An antibody Fv against a Microbacteriaceae mRNA interferase

The binder covers a patch of helices, strand and loops on this mRNA interferase, where hydrophobic side chains lie among charged ones. Every structure and binding effect described here is a computed prediction, with nothing measured.

Target: MISRGDICWADLGPVIDHAPAKRRPVVVVQSDIFTHTSIGTIVVVAMSSKLGRARLRGTVFVPKSISGLERDSMVVPTEIITVDRSRMGQPVGRLPRPLLDELDAGLRLVLNL

Starting design: VH: EVKLVESEGGLVQPGSSMKFSCTASGFTMDYYQMAWVRQVPGKGLEWVANIFPPGAEVDYLDSLKSRFIISRDNAKNILYLQMSSLKSEDTATYYCARATNNLDFNYWGQGTTLTVSS VL: DIVMTQSQKFMSTSVGDRVSVTCKASQNIDGFLAWYQQKPGQSPKALIYSASNRYSGVPDRFTGSGSGTDFTLTINNVQSEDLAYFCQQSPSVVPTFGGGTKLEIK

This is the structural model for those sequences.
């Protein structure tokens, strides 16, 4: 069951004949109240292995030892994406509470909430 | 539980070098942006530098970037400030701080005083 | 750089009073303003982020308001330990602080 704070692979590219899909790691930020219904979409934030993105306000550093990914990554709160549930993989990791709190602060900054 | 403890300050002559350390406890420093902020007598608070996780990206107050170096040792949970070519205007209390990703400073050390006088 | 101005350097008050500390930014900073308290001989303590949000453990007698260029920290029920308050802008890559407002407790 996908829940808020989970790290998943998401297929963001078009799938046209054998063309490669654009797979990206994402963090689920949609409320569980919505995600645990029949709603067909999940709101996520993209992750990037480009560590220079640390200079973008609101980013969160996630070591590979925590994310379960092959590389250290940044969660980039300016990259909010709505993903069809059928294009979401199962969770491969989860943000610890302190990093999820930092992501929440970053989202408030980006969205002026 | 979050605690930041700066190394002992001192009195130095102009032109000298000095290095401050800040030992962090109660959190994993690896995940956080860290900073130095100084309080100059009569001028108030002045941001000095910050360092982004994991440690390669840094920013400095422009007037200081030729003389000051911020760095971190994440394995030891220690933040550093190397200061060279010190001037009398560098006299201040220096605070180690943990920054949010908004560059708000939500935790501060006790401060350590540098006096630069001939 | 963005200049933060606290026009009143000193304000006289008494325990139990309600006071307002003002802060003005030299340009629009939306809501990206923090407030800090500093007691004598101590380091600053974070009170407010994003103009109006209290950090955990900060009493509700501290209230932040404003946006754009004009900001206010309202302190209800002033206590003898309430001494100095600083504002700070965060949207610039160069964070800058106001000069501070010191309460003189009678």
């Amino acid at each position: 069951m996908i829940s808020r704070g989970d790290i998943c692979w998401a297929d963001l590219g078009p799938v046209i004949d054998h063309a490669p899909a654009k797979r990206r790691p994402v963090v689920v930020v949609q409320s569980d109240i919505f995600t645990h219904t029949s709603i067909g979409t999940i709101v996520v934030v993209a992750m990037s292995s480009k560590l220079g993105r640390a200079r973008l306000r609101g980013t969160v550093f996630v070591p590979k030892s925590i994310s379960g990914l092959e590389r250290d990554s940044m969660v980039v709160p300016t990259e909010i994406i709505t993903v069809d549930r059928s294009r979401m993989g199962q969770p491969v990791g989860r943000l610890p509470r302190p990093l999820l709190d930092e992501l929440d602060a970053g989202l408030r900054l980006v969205l002026n909430l | 539980e979050v605690k930041l403890v700066e190394s002992e300050g001192g009195l130095v002559q102009p032109g000298s070098s000095m290095k401050f350390s800040c030992t962090a406890s109660g959190f994993t420093m690896d995940y956080y942006q860290m900073a130095w902020v100084r309080q100059v007598p009569g001028k108030g608070l002045e941001w000095v530098a910050n360092i982004f996780p994991p440690g390669a990206e840094v920013d400095y107050l422009d007037s200081l970037k030729s003389r000051f170096i911020i760095s971190r040792d994440n394995a030891k949970n220690i933040l550093y400030l190397q200061m060279s070519s010190l001037k009398s205007e560098d006299t201040a209390t220096y605070y180690c701080a943990r920054a949010t990703n908004n560059l708000d400073f939500n935790y501060w050390g006790q401060g350590t005083t540098l006096t630069v006088s001939s | 750089d963005i200049v933060m101005t606290q026009s009143q350097k000193f304000m006289s008050t008494s325990v139990g009073d309600r006071v307002s500390v003002t802060c003005k930014a030299s340009q629009n900073i939306d809501g990206f303003l923090a407030w800090y308290q500093q007691k004598p001989g101590q380091s600053p303590k974070a009170l407010i982020y994003s103009a109006s949000n209290r950090y955990s453990g900060v009493p509700d007698r501290f209230t932040g308001s404003g946006s754009g260029t004009d900001f206010t920290l309202t302190i209800n029920n002033v206590q003898s330990e309430d001494l100095a308050y600083f504002c700070q802008q965060s949207p610039s890559v160069v964070p800058t602080f106001g000069g501070g407002t010191k309460l003189e407790i009678k």

Numbering runs sequentially along each chain. Binder residues are marked heavy or light, and the rest are the target's. Each step is compared with the parent, the best design so far.

1. Which way do heavy Y31D and Y32F together shift affinity? Sharply downward, by prediction. In CDR-H1, heavy Y31 lies against the target's P63, I66 and L99, and heavy Y32 against E102. The variant has no reliable pose. Aspartate seems ill suited to that hydrophobic patch, but the two substitutions cannot be judged separately.

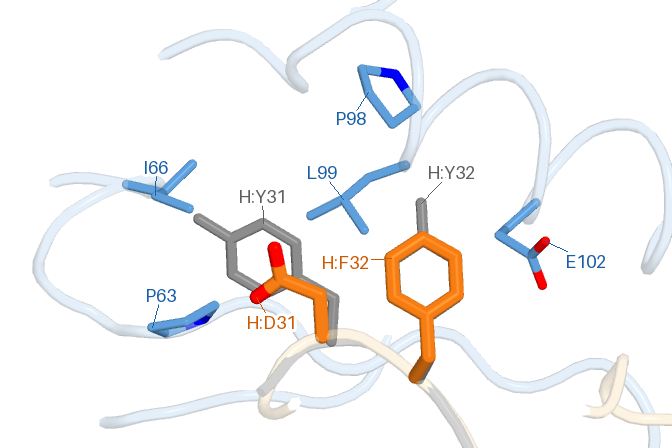
Heavy Y31D and Y32F overlaid on the parent's pose near P63, I66, L99 and E102, with old side chains gray, new ones orange and target residues blue. Only one of the repeated predictions is pictured each time, with dashes for its possible hydrogen bonds; the text counts only contacts that most of the models share.

2. Does heavy F52L hurt or help binding? It is predicted to hurt badly. The CDR-H2 phenylalanine rests on the target's A54 and R55, and with leucine the binder's placement becomes uncertain. A flat ring may cover this surface better than a branched chain.

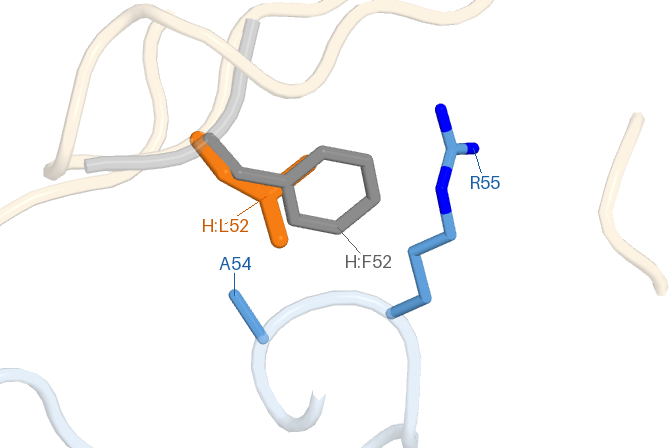
Heavy F52L beside the target's A54 and R55.

3. How does predicted affinity change with heavy E57R? It falls steeply. This CDR-H2 glutamate forms a salt bridge with the target's R55. Arginine would put two positive charges together, which probably explains why no dependable pose emerges.

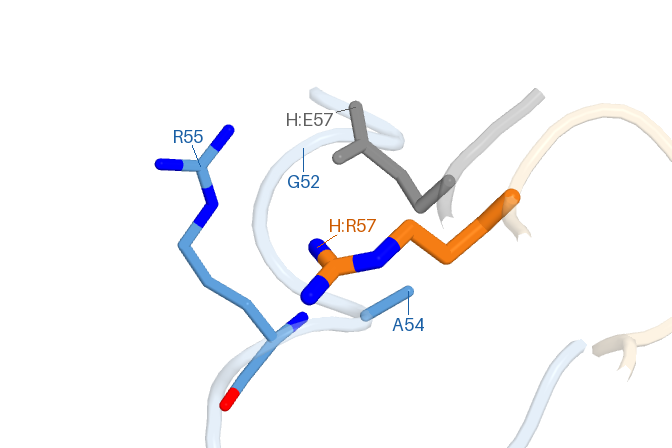
Heavy E57R with the target's G52, A54 and R55.

4. Is binding lost with heavy T100I? No, it is predicted to be preserved. The CDR-H3 threonine only grazes the target's E102, while isoleucine sits against it. Heavy N101 loses hydrogen bonds to the G58 and E102 backbones but reaches A105, and heavy N102 trades contact with L109 for a hydrogen bond to the L56 backbone. These changes seem to cancel, and the parent stays.

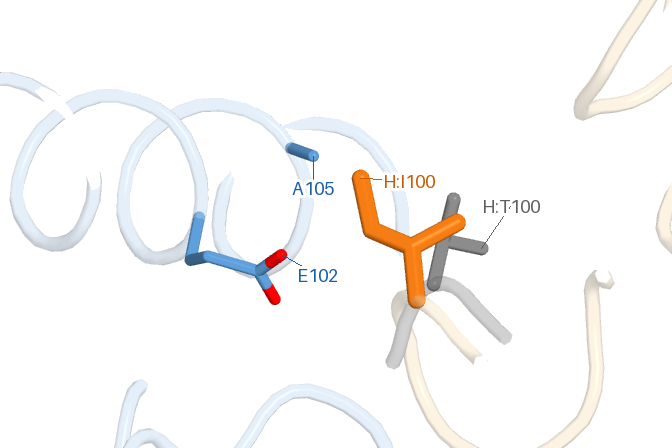
Heavy T100I near the target's E102 and A105.

5. Should I expect heavy Y31L to boost binding? No, expect about the same. Leucine meets the target's P63, I66 and L99 just as tyrosine does, suggesting that hydrophobic bulk matters more here than the ring or hydroxyl. Heavy Y32 loses touch with E102, while heavy E57 reaches G52 and light D30 reaches N112. Tyrosine is retained.

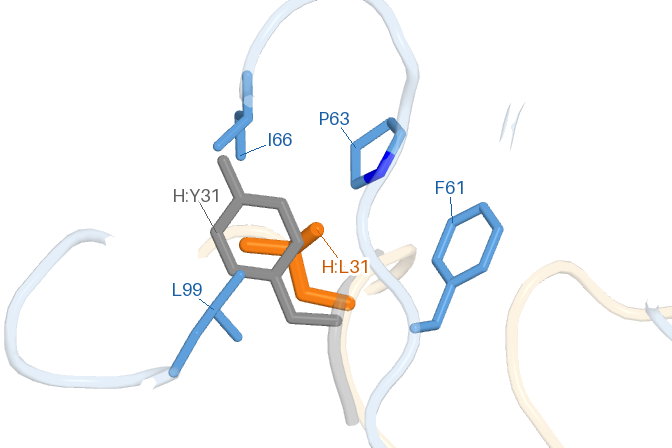
Heavy Y31L among the target's F61, P63, I66 and L99.

6. Does heavy P54R leave the target bound more firmly? No, far less firmly in the prediction. The proline nestles against the target's L51 and F61, whereas the arginine variant has no trustworthy pose. A long, charged side chain probably fits this hydrophobic spot poorly, and losing proline may also loosen CDR-H2.

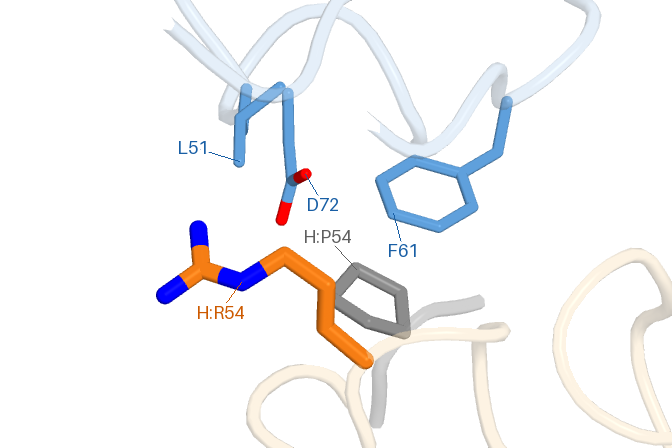
Heavy P54R near the target's L51, F61 and D72.

7. In which direction does heavy F52W move affinity? Downward; affinity likely drops, though less than with leucine. Tryptophan keeps an aromatic face to offer the target's A54 and R55, yet its pose is uncertain. The larger ring may be too bulky.

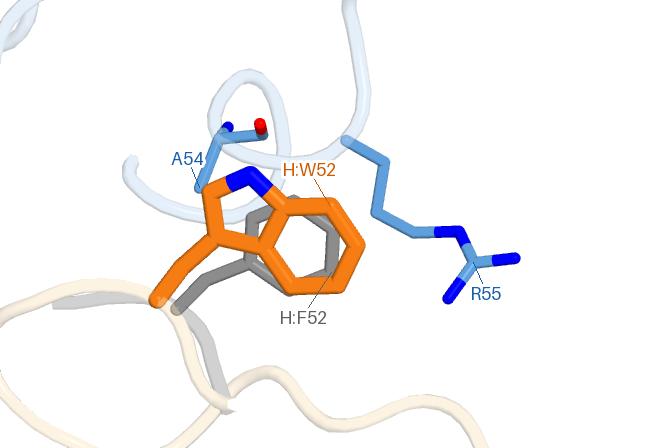
Heavy F52W beside the target's A54 and R55.

8. Does heavy Y32D help or hurt? It is predicted to hurt greatly. Tyrosine leans on the target's E102, and aspartate leaves the complex without a convincing arrangement. Losing the ring and placing an acid beside an acid could both contribute.

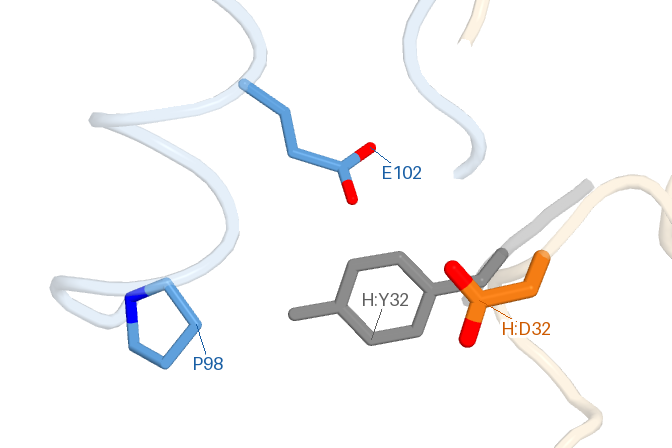
Heavy Y32D near the target's P98 and E102.

9. What happens to predicted affinity with heavy F52I? It drops sharply, again with no reliable pose. Neither aliphatic replacement stands in for the ring against the target's A54 and R55. Taken with tryptophan, this suggests that both flatness and size matter.

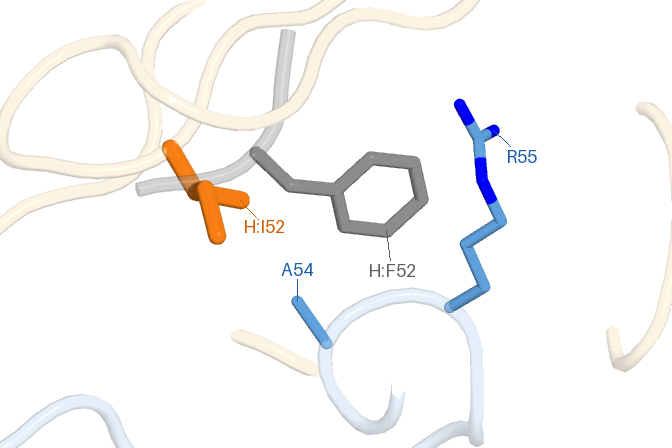
Heavy F52I beside the target's A54 and R55.

10. Is binding lost with heavy E57D and light F32W together? Yes, predicted binding declines. In the parent, heavy E57 pairs with the target's R55, and light F32 in CDR-L1 touches L109. One substitution shortens an acid and the other enlarges a ring, but the variant's pose is too uncertain to show which is responsible.

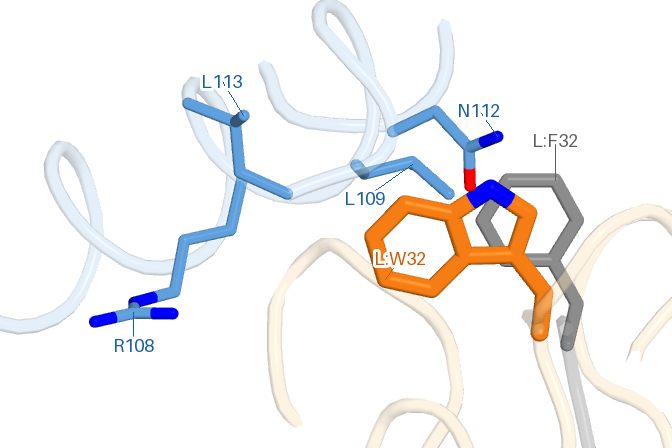
Light F32W near the target's R108, L109, N112 and L113.

11. Should I expect a boost from light N53R? Yes, a boost is likely. The CDR-L2 asparagine has no lasting contact, whereas arginine reaches the target's R108 and lies against it. Heavy E57 also shifts its packing from R55 to G52. Arginines can stack, but their like charges are close here, so the contacts do not fully explain the gain. This variant becomes the parent.

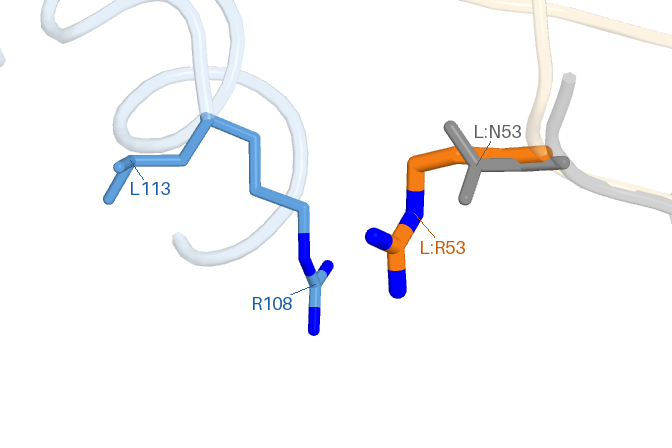
Light N53R with the target's R108 and L113.

12. Is the target held more firmly with heavy L103W? Yes, much more firmly, by prediction. In this parent the CDR-H3 leucine only brushes the target's R57, while tryptophan spreads across R55, L56 and R57, probably filling underused space. Light F32 moves from L109 to R57, and light R53 gains a hydrogen bond to the L113 backbone. Heavy N101 loses one to the T59 backbone, and heavy E57 leaves G52. The tryptophan is carried forward.

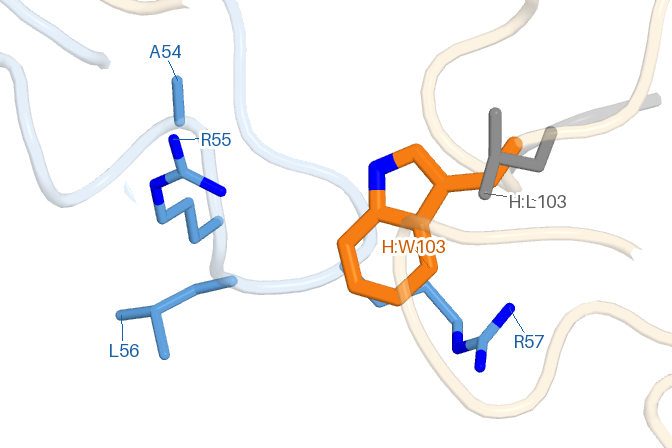
Heavy L103W against the target's A54, R55, L56 and R57.

13. Which way do heavy D30E and E57D together shift affinity? Upward; affinity likely rises. In CDR-H1, heavy D30 scarcely reaches the target's F61, but the longer glutamate rests on both F61 and P63. Heavy D57 keeps the salt bridge with R55. The added reach is a plausible cause, though neither substitution is tested alone. Both enter the parent.

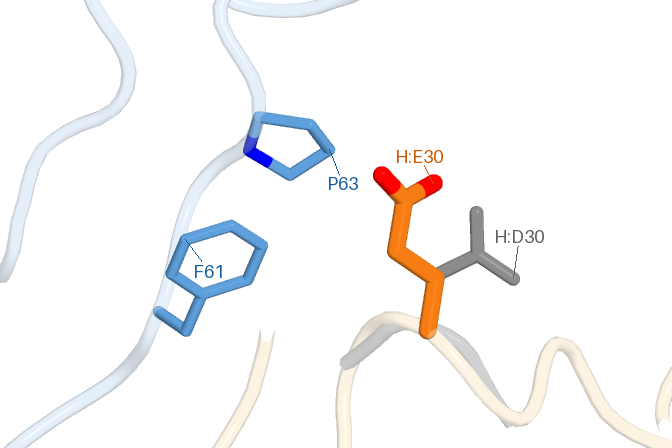
Heavy D30E beside the target's F61 and P63.

14. Does heavy Y32H hurt or help? It is predicted to hurt severely. Histidine touches the target's E102 as tyrosine does. Heavy W103 loses L56, while light F32 regains L109 and the heavy V58 backbone forms a hydrogen bond to R55. These modest shifts do not explain so large a drop, though tyrosine's larger ring may matter.

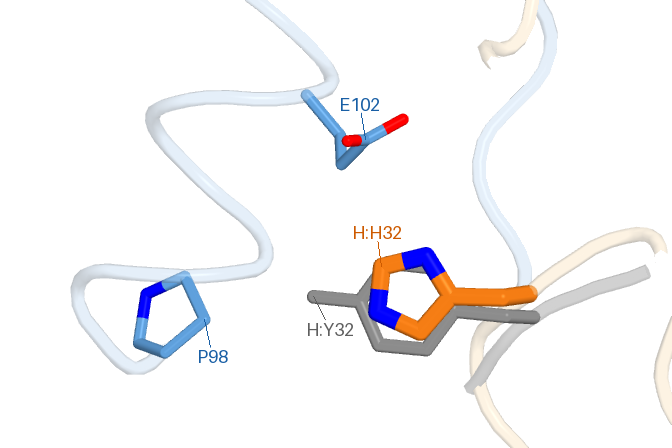
Heavy Y32H near the target's P98 and E102.

15. How does predicted affinity respond to heavy Y31E? It falls a long way. Tyrosine now covers the target's P63, I66, P96 and L99, and glutamate keeps only P63 and L99. Heavy E30 slips off P63 and nears the like-charged D72, and heavy W103 loses L56, although heavy D57 and light F32 add some packing. Since leucine is tolerated in step 5, charge on a hydrophobic patch is the likely problem.

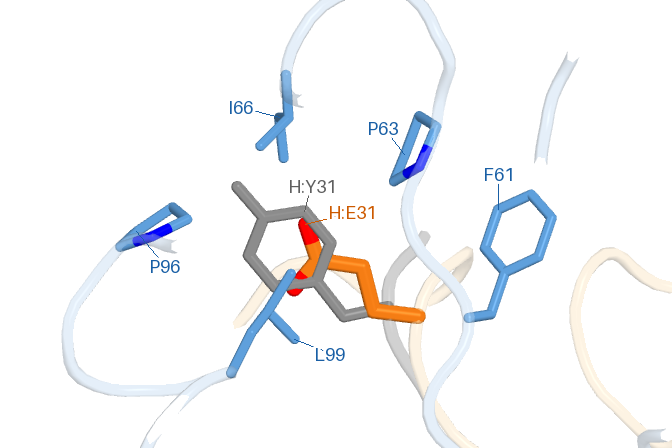
Heavy Y31E among the target's F61, P63, I66, P96 and L99.

16. Is binding lost with light S50G? No, it is expected to hold steady. The CDR-L2 serine only skims the target's L109 and glycine makes no lasting contact, so little seems at stake. The parent stays.

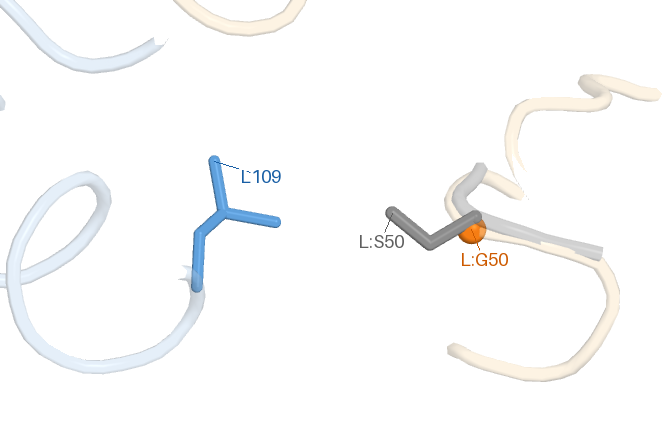
Light S50G near the target's L109.

The best design comes from step 13 and carries heavy D30E, E57D and L103W with light N53R. Its interface is modelled with confidence, and its predicted binding is far better than the starting design's.

Final design: VH: EVKLVESEGGLVQPGSSMKFSCTASGFTMEYYQMAWVRQVPGKGLEWVANIFPPGADVDYLDSLKSRFIISRDNAKNILYLQMSSLKSEDTATYYCARATNNWDFNYWGQGTTLTVSS VL: DIVMTQSQKFMSTSVGDRVSVTCKASQNIDGFLAWYQQKPGQSPKALIYSASRRYSGVPDRFTGSGSGTDFTLTINNVQSEDLAYFCQQSPSVVPTFGGGTKLEIK

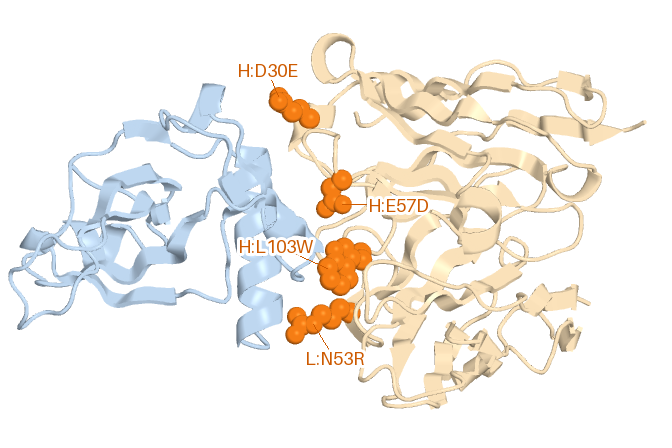
The final complex, with the target pale blue, the binder pale orange and the side chains that differ from the start as orange spheres.

For this target, the predictions favor a binder that surrounds the R55 to G58 loop. That means tryptophan at heavy 103 across R55, L56 and R57, phenylalanine at heavy 52 against A54 and R55, and acids at heavy 57 and 59 paired with R55. Heavy N101 hydrogen-bonds to G58, and heavy N102 and the backbone of light S90 and P91 do so to R57, though these positions are never varied.

The neighboring hydrophobic surface suits tyrosine or leucine at heavy 31 and proline at heavy 54. At the edges, the predictions favor tyrosine at heavy 32, arginine at light 53 and, tested only alongside heavy D57, glutamate at heavy 30. They argue against acids at heavy 31 or 32, histidine at heavy 32, arginine at heavy 54 or 57, and aliphatic or larger side chains at heavy 52.